# A helical minibinder against a BrnT family toxin

The target was a BrnT family toxin from Meiothermus ruber, possibly a single domain of the protein.

Target sequence: MEVLNQMERAGTVLEMGGYWSLLPSADKNWEPNVIITAEIEGKIRRKHNVRPQEVHQALADPKRRSRPVMSEGENPVALVVGSTDAGRKLTMIVILLPDSLYLVSARTARAREIAEVHYE

Starting 65-residue minibinder: SREIERFVKRAKRILESGKYSIKELKELIEKAEELWEENGPNDVLKFLKWNVVQHLKIAKRKAAQ

Backbone model:
């Protein structure tokens, strides 16, 4: 994805470490609705062997990291790295709606992506 | 832009600290909107504003308890 690099030519993402926490992840009062359509569920299962339960777990990971991705609409889009209960790290693309998270894709995180968002 | 970069760094620090008031969060939203108007669309500002709004919702909910 070159779009964030272009927007970050002044080094905003790189200087900030290219990562953000999505909201206070440990706060029980922030429990967004996670939307996974049947089409996306089928795609992530077939292409990446990722199940909806793993997505929910990784998004609930209190250590999860995120960064913005360029988006055309009013809603921001984020790249999120989080760990499942079993320790599998996922990279997820999520549309950030006012009161829900819409899953666009999910796959096993690559080492570069884990390093880029400073997931420890 | 340096102004946006400084603002984002400050806002990120405030949000990560968890030590903020409702008034402070509203001020962050207003500043983000000012920067948007002055500099045009910016995906980092859009993402930041979304995060501040979520923190504000949580803070308002806690204050109502």
């Amino acid at each position: 994805m070159e779009v964030l690099n272009q927007m970050e030519r002044a080094g905003t993402v790189l200087e900030m470490g290219g990562y953000w926490s999505l909201l206070p992840s440990a706060d029980k009062n922030w429990e967004p609705n996670v939307i996974i359509t049947a089409e996306i569920e089928g795609k992530i299962r077939r292409k990446h062997n990722v199940r909806p339960q793993e997505v929910h777990q990784a998004l609930a990971d209190p250590k999860r990291r995120s960064r913005p991705v360029m988006s055309e609409g009013e809603n921001p889009v984020a790249l999120v790295v989080g760990s499942t209960d079993a320790g599998r790290k996922l990279t997820m693309i999520v549309i950030l709606l006012p009161d829900s998270l819409y899953l666009v894709s999910a796959r096993t995180a690559r080492a570069r992506e884990i390093a880029e968002v400073h997931y420890e | 832009s340096r102004e946006i970069e400084r603002f984002v760094k400050r806002a990120k620090r405030i949000l990560e600290s968890g030590k903020y008031s409702i008034k402070e969060l509203k001020e962050l939203i207003e500043k983000a909107e000012e920067l948007w108007e002055e500099n045009g669309p910016n995906d980092v500002l859009k993402f930041l504003k979304w995060n501040v709004v979520q923190h504000l919702k949580i803070a308002k909910r806690k204050a109502a308890q």

The site included the target's loops around Leu22, Trp30, Ser71 and Pro98, and strand residues such as Pro68 and Leu96. The binder met it with its third helix and part of its first. All structures were generated by a model, and all effects on binding were predicted from them, not measured. Each mutant carried one swap and was compared with the running best, initially the starting design.

## The middle of the third helix

Binder His55, which rested against target Pro24, was changed to Asn. The mutant underperformed in silico and was dropped. Asn55 hydrogen-bonded to target Lys28 but left Pro24, suggesting that the new polar contact did not make up for the lost packing.

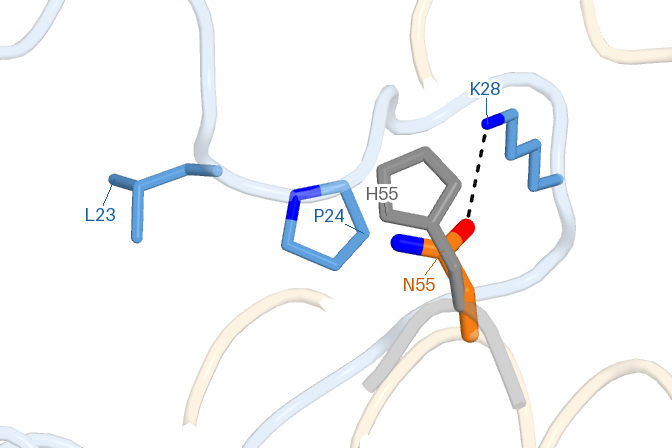
His55 to Asn near target Leu23, Pro24 and Lys28, with the old side chain gray, the new one orange and target residues blue. Throughout, dashed lines are the polar contacts of just the one model drawn; the text counts only contacts that most of the models share.

The next swap was binder Gln54 to Ile. The glutamine had hydrogen-bonded to target Trp30 and the backbone of Pro98. Predicted affinity fell sharply, and the model could not place the mutant reliably. Isoleucine's side chain can form neither bond, a likely cause.

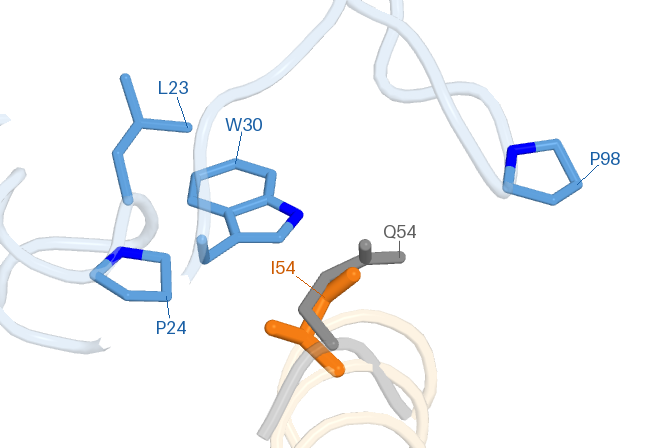
Gln54 to Ile beside target Pro24, Trp30 and Pro98.

Binder Phe47 sat among target Trp20, Leu22, Arg67, Pro68, Ala78 and Leu96, and was replaced with Ser. This mutant underperformed badly in silico, with no trustworthy binding arrangement. A small polar side chain probably left this largely hydrophobic pocket unfilled.

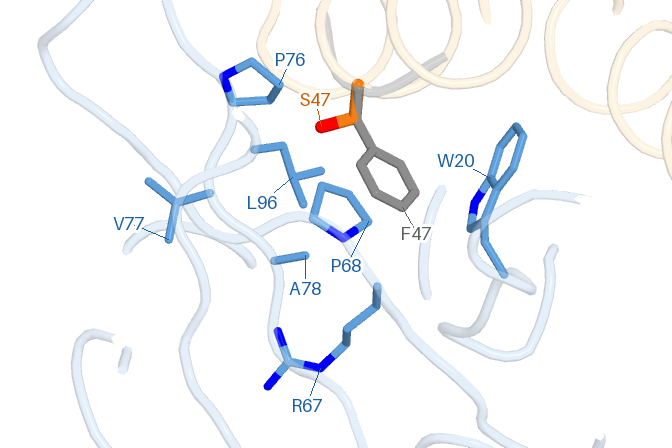
Phe47 to Ser, overlaid on the earlier pose, with target Trp20, Pro68, Ala78 and Leu96.

Binder His55, still against target Pro24, was then swapped for Arg. Predicted affinity rose, and the mutant became the running best. Arg55 kept the Pro24 contact and hydrogen-bonded to the backbone of target Leu22, while binder Trp50 gained a bond to the backbone of target Leu96. Unlike asparagine, arginine seemed long enough to pack and bond at once.

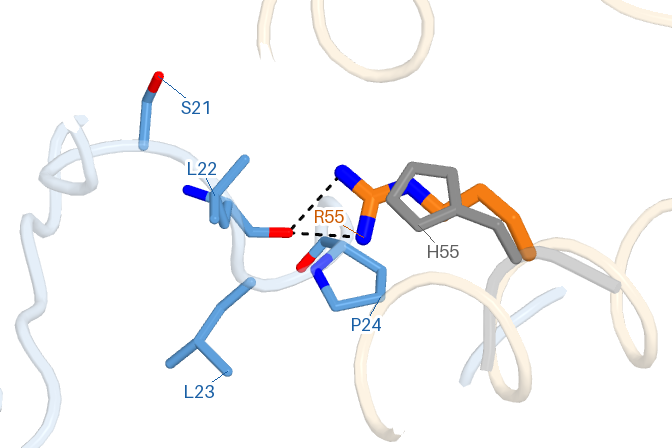
His55 to Arg beside target Leu22, Leu23 and Pro24.

## The hydrophobic pocket and the first helix

In the Arg55 design, binder Phe47 touched target Leu22, Arg67, Pro68, Ala78 and Leu96. Changing it to Arg brought a steep fall in predicted affinity. No convincing complex emerged, plausibly because a charge was costly to bury near Arg67 and these nonpolar residues.

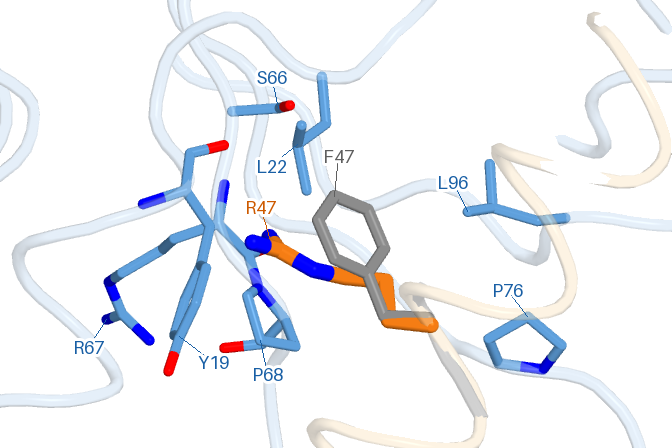
Phe47 to Arg, overlaid on the earlier pose, with target Leu22, Arg67, Pro68 and Leu96.

On the first helix, binder Lys12 only grazed target Tyr19 and Leu22. With Gln in its place, predicted affinity held level, and the swap was not kept. Gln12 lay against target Gly18 and Leu22 and bonded to the Gly18 backbone, but these contacts apparently brought no net gain.

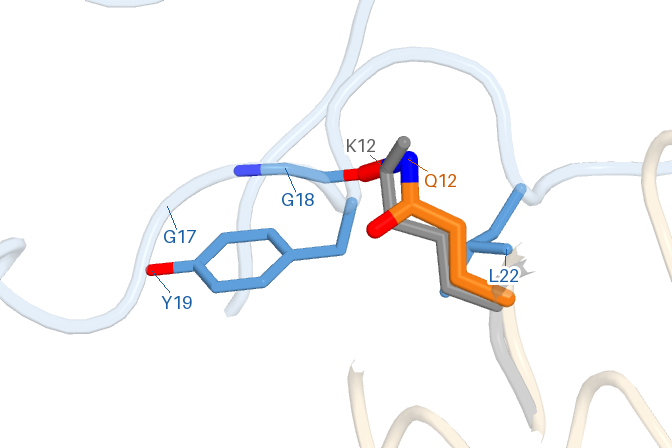
Lys12 to Gln near target Gly18, Tyr19 and Leu22.

Binder Phe47, in its pocket by target Pro68 and Leu96, was next changed to Lys. The mutant greatly underperformed in silico, and its placement was uncertain. Like arginine, lysine presumably brought an unwelcome charge without replacing the ring's flat surface.

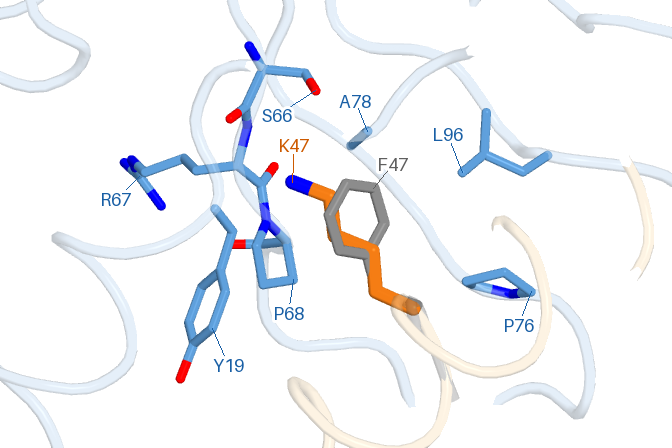
Phe47 to Lys, overlaid on the earlier pose, with target Arg67, Pro68, Ala78 and Leu96.

Another mutant changed binder Lys12, with its faint contact to target Tyr19 and Leu22, to Pro. It outperformed the running best in silico and took its place. Pro12 packed against both residues, although binder Asn51 lost its bond to the backbone of target Leu23. The compact nonpolar ring may have suited this patch, though proline usually strains a helix and the lesson may not transfer.

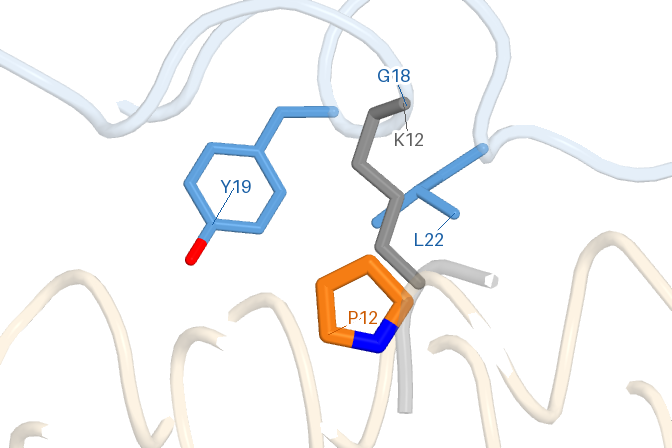
Lys12 to Pro near target Gly18, Tyr19 and Leu22.

## The third helix, from the pocket to the Pro98 loop

With Pro12 and Arg55 in place, binder Asn51, which leaned on target Leu22, was lengthened to Gln. Predicted affinity fell a long way. Gln51 still touched Leu22, and binder Phe47 regained contact with target Arg67, so the contacts did not explain the loss.

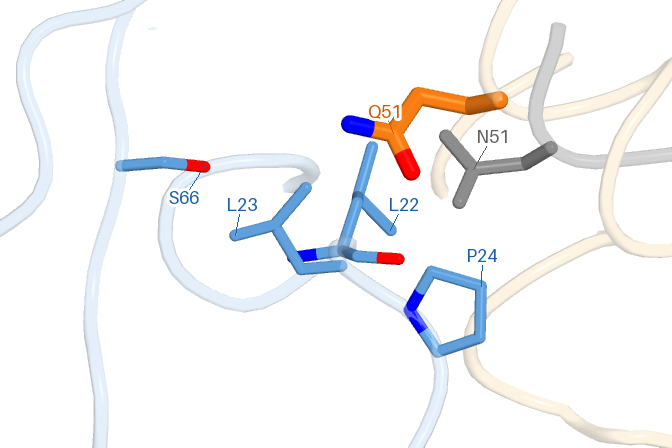
Asn51 to Gln beside target Leu22, Leu23 and Pro24.

Binder Phe47 to Arg was tried again on this newer background, where the ring touched target Leu22, Pro68, Ala78 and Leu96. Once more the mutant underperformed heavily in silico and had no dependable placement. The intervening swap had apparently made the pocket no more tolerant of charge.

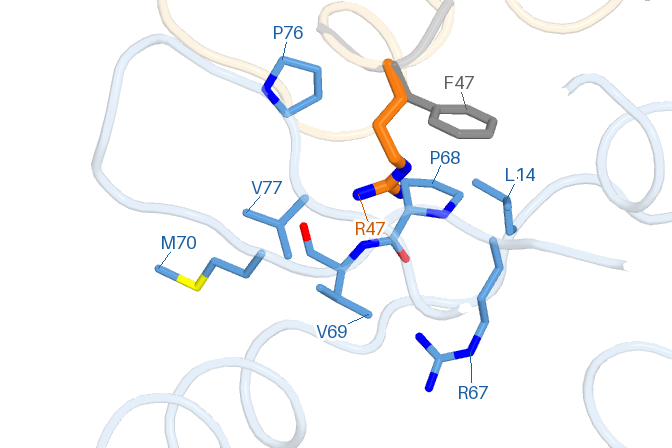
Phe47 to Arg in the Pro12 design, overlaid on the earlier pose, with target Arg67, Pro68 and Pro76.

Binder Gln54 now packed against target Pro24 and Trp30, besides bonding to Trp30 and the Pro98 backbone. Swapping it for Tyr made predicted affinity plunge. Tyr54 touched target Pro24, Trp30 and Pro32 but made neither hydrogen bond, and binder Trp50 and Arg55 lost their packing on target Trp30 and Pro24, respectively. Together with the Ile result, this suggested that nonpolar contact could not replace the amide's bonds.

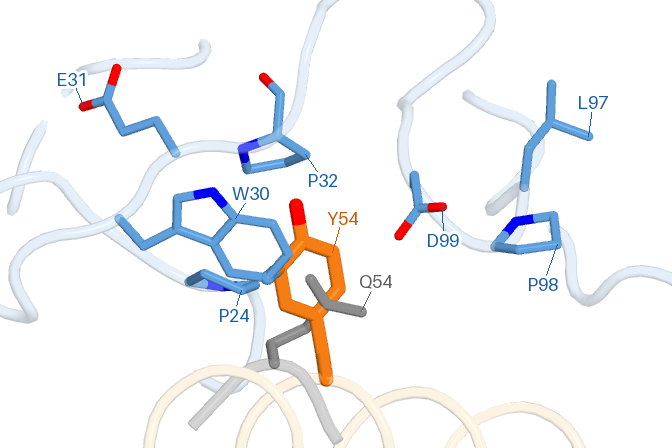
Gln54 to Tyr among target Pro24, Trp30, Pro32 and Pro98.

Binder Lys57 hydrogen-bonded to the backbone of target Pro98 and formed a salt bridge with Asp99. When it became His, the mutant underperformed in silico. His57 made no lasting contact with the target, probably being too short to reach and mostly uncharged.

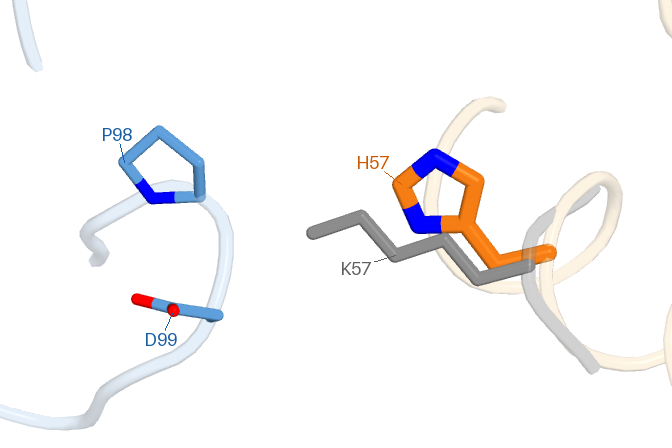
Lys57 to His near target Pro98 and Asp99.

Binder Trp50 was changed to Ile. Its indole had nestled among target Leu23, Trp30, Pro76, Leu96 and Leu101, with hydrogen bonds to the backbone of Leu96 and Leu97. The fall in predicted affinity was large, and no credible docked arrangement was found. Though hydrophobic, isoleucine lacks both the broad ring and its NH donor, and either loss could have mattered.

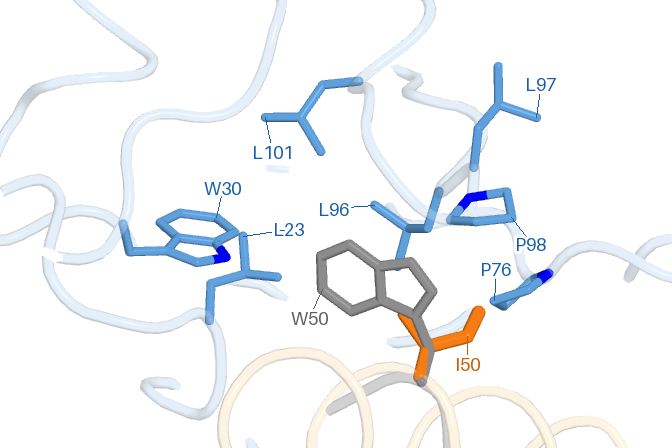
Trp50 to Ile, overlaid on the earlier pose, with target Leu23, Trp30, Leu96 and Leu97.

Met was then tried in place of binder Lys57, the partner of target Pro98 and Asp99. Predicted affinity fell. Met57 held no stable contact with the target, suggesting that length without a polar tip was insufficient.

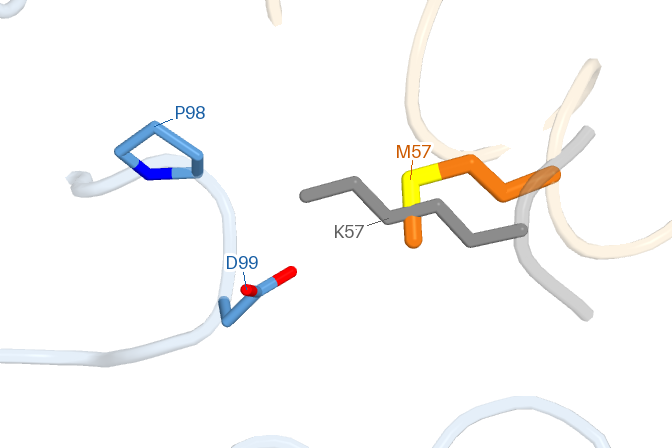
Lys57 to Met near target Pro98 and Asp99.

Binder Lys57, with the same links to target Pro98 and Asp99, was also swapped for Arg. Predicted affinity was essentially unchanged, and lysine stayed. Arg57 kept the backbone bond and packed on Pro98, without the salt bridge. Across these variants, a long, positive donor reaching Pro98 seemed to matter more than pairing with Asp99.

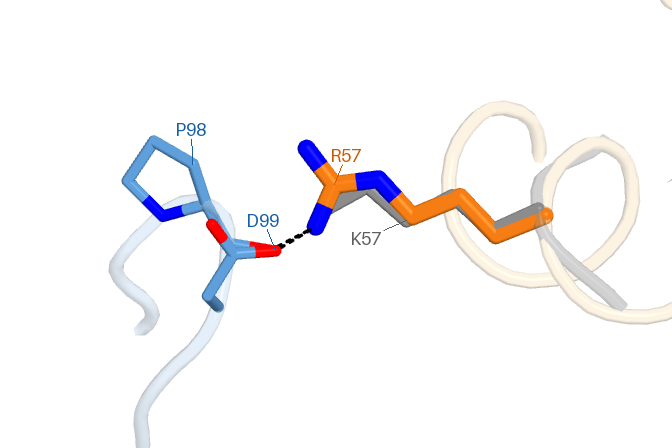
Lys57 to Arg near target Pro98 and Asp99.

## The pocket and its flanks

Binder Phe47, against target Leu22, Pro68, Ala78 and Leu96, was enlarged to Trp. The mutant underperformed in silico, though less severely than the polar replacements. Trp47 kept Leu22 and Pro68 and reached target Met16, Ser66 and Arg67, but left Ala78 and Leu96. Binder Trp50 also lost its bond to the target's Leu96 backbone. The larger ring probably could not sit as deeply.

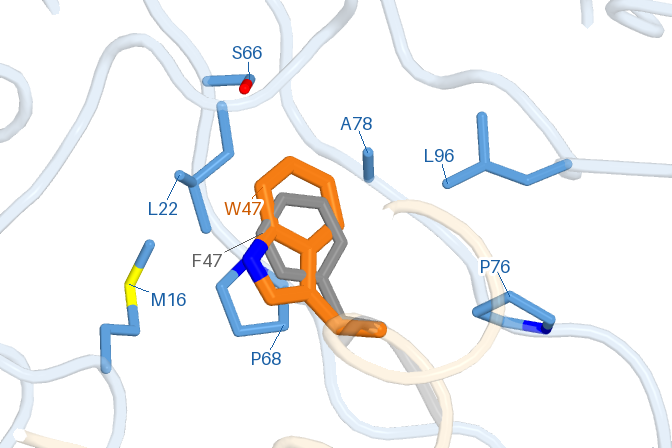
Phe47 to Trp among target Met16, Leu22, Pro68, Ala78 and Leu96.

On the first helix, binder Glu16 touched target Gly18 and hydrogen-bonded to Ser21. Reversing its charge with Arg left predicted affinity about where it was, so Glu remained. Arg16 kept the Gly18 contact but not the bond, implying that neither that bond nor the sign of the charge was decisive.

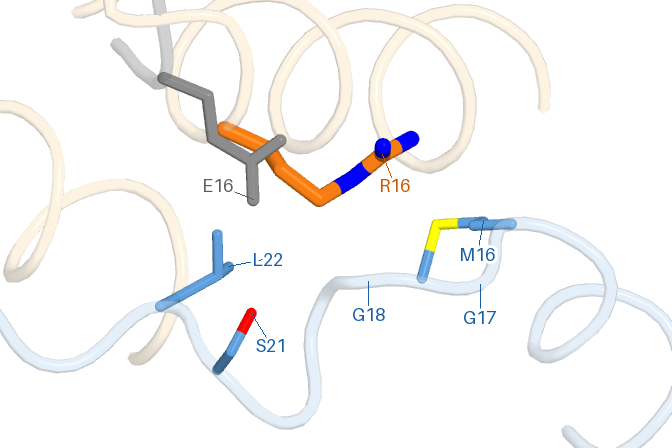
Glu16 to Arg near target Gly18, Ser21 and Leu22.

Near the start of the third helix, binder Asp43 touched target Met70 and bonded to the backbone of Ser71. It was swapped for Tyr. The mutant outperformed the running best in silico and was kept. Tyr43 gave up the bond but spread across target Leu4, Pro68, Val69 and Met70, while binder Lys46 and Phe47 picked up contacts with target Asn75 and Arg67, respectively. An aromatic ring likely suited this nonpolar surface better than a carboxylate.

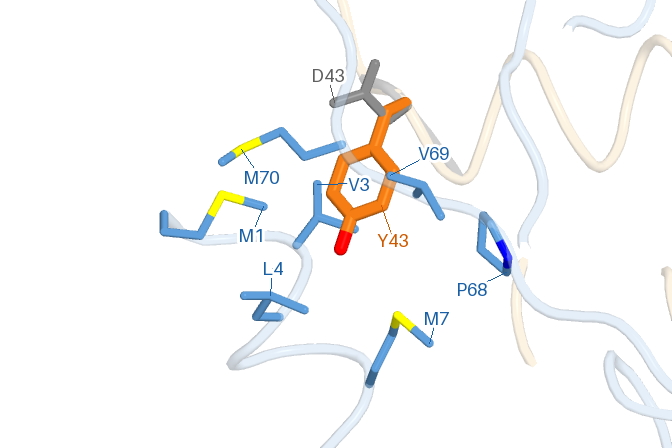
Asp43 to Tyr, with the old binder overlaid on the new pose, beside target Leu4, Pro68, Val69 and Met70.

## The whole interface

The best design overall combined Lys12 to Pro, Asp43 to Tyr and His55 to Arg. It far outperformed the starting design in silico, and its interface was modelled with confidence.

Final sequence: SREIERFVKRAPRILESGKYSIKELKELIEKAEELWEENGPNYVLKFLKWNVVQRLKIAKRKAAQ

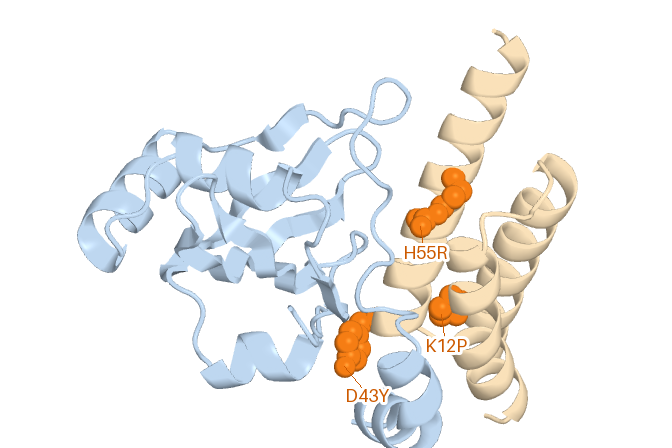
The final complex, with the target pale blue, the binder pale orange and the changed side chains as orange spheres.

The predictions favored a third helix anchored by binder Phe47, in the pocket around target Pro68, Ala78 and Leu96, and binder Trp50, among target Leu23, Trp30 and Leu101. Beside these, they favored Gln at binder position 54 to bond to target Trp30 and Pro98, Lys or Arg at 57 to reach the Pro98 backbone, and Asn over Gln at 51.

Predicted gains came from an aromatic ring at binder position 43 over target Leu4 and Met70, Arg at 55 spanning target Pro24 and the Leu22 backbone, and Pro at 12 against target Leu22. Binder position 16 accepted either charge. Binder Lys46, bonded to the target's Ser71 loop, was never varied, so its importance was untested.

The predictions argued against small, charged or oversized side chains at binder position 47, shrinking Trp50, trading the amide at 54 for hydrophobic bulk, shortening 55 to Asn, and removing the long, positive side chain at 57.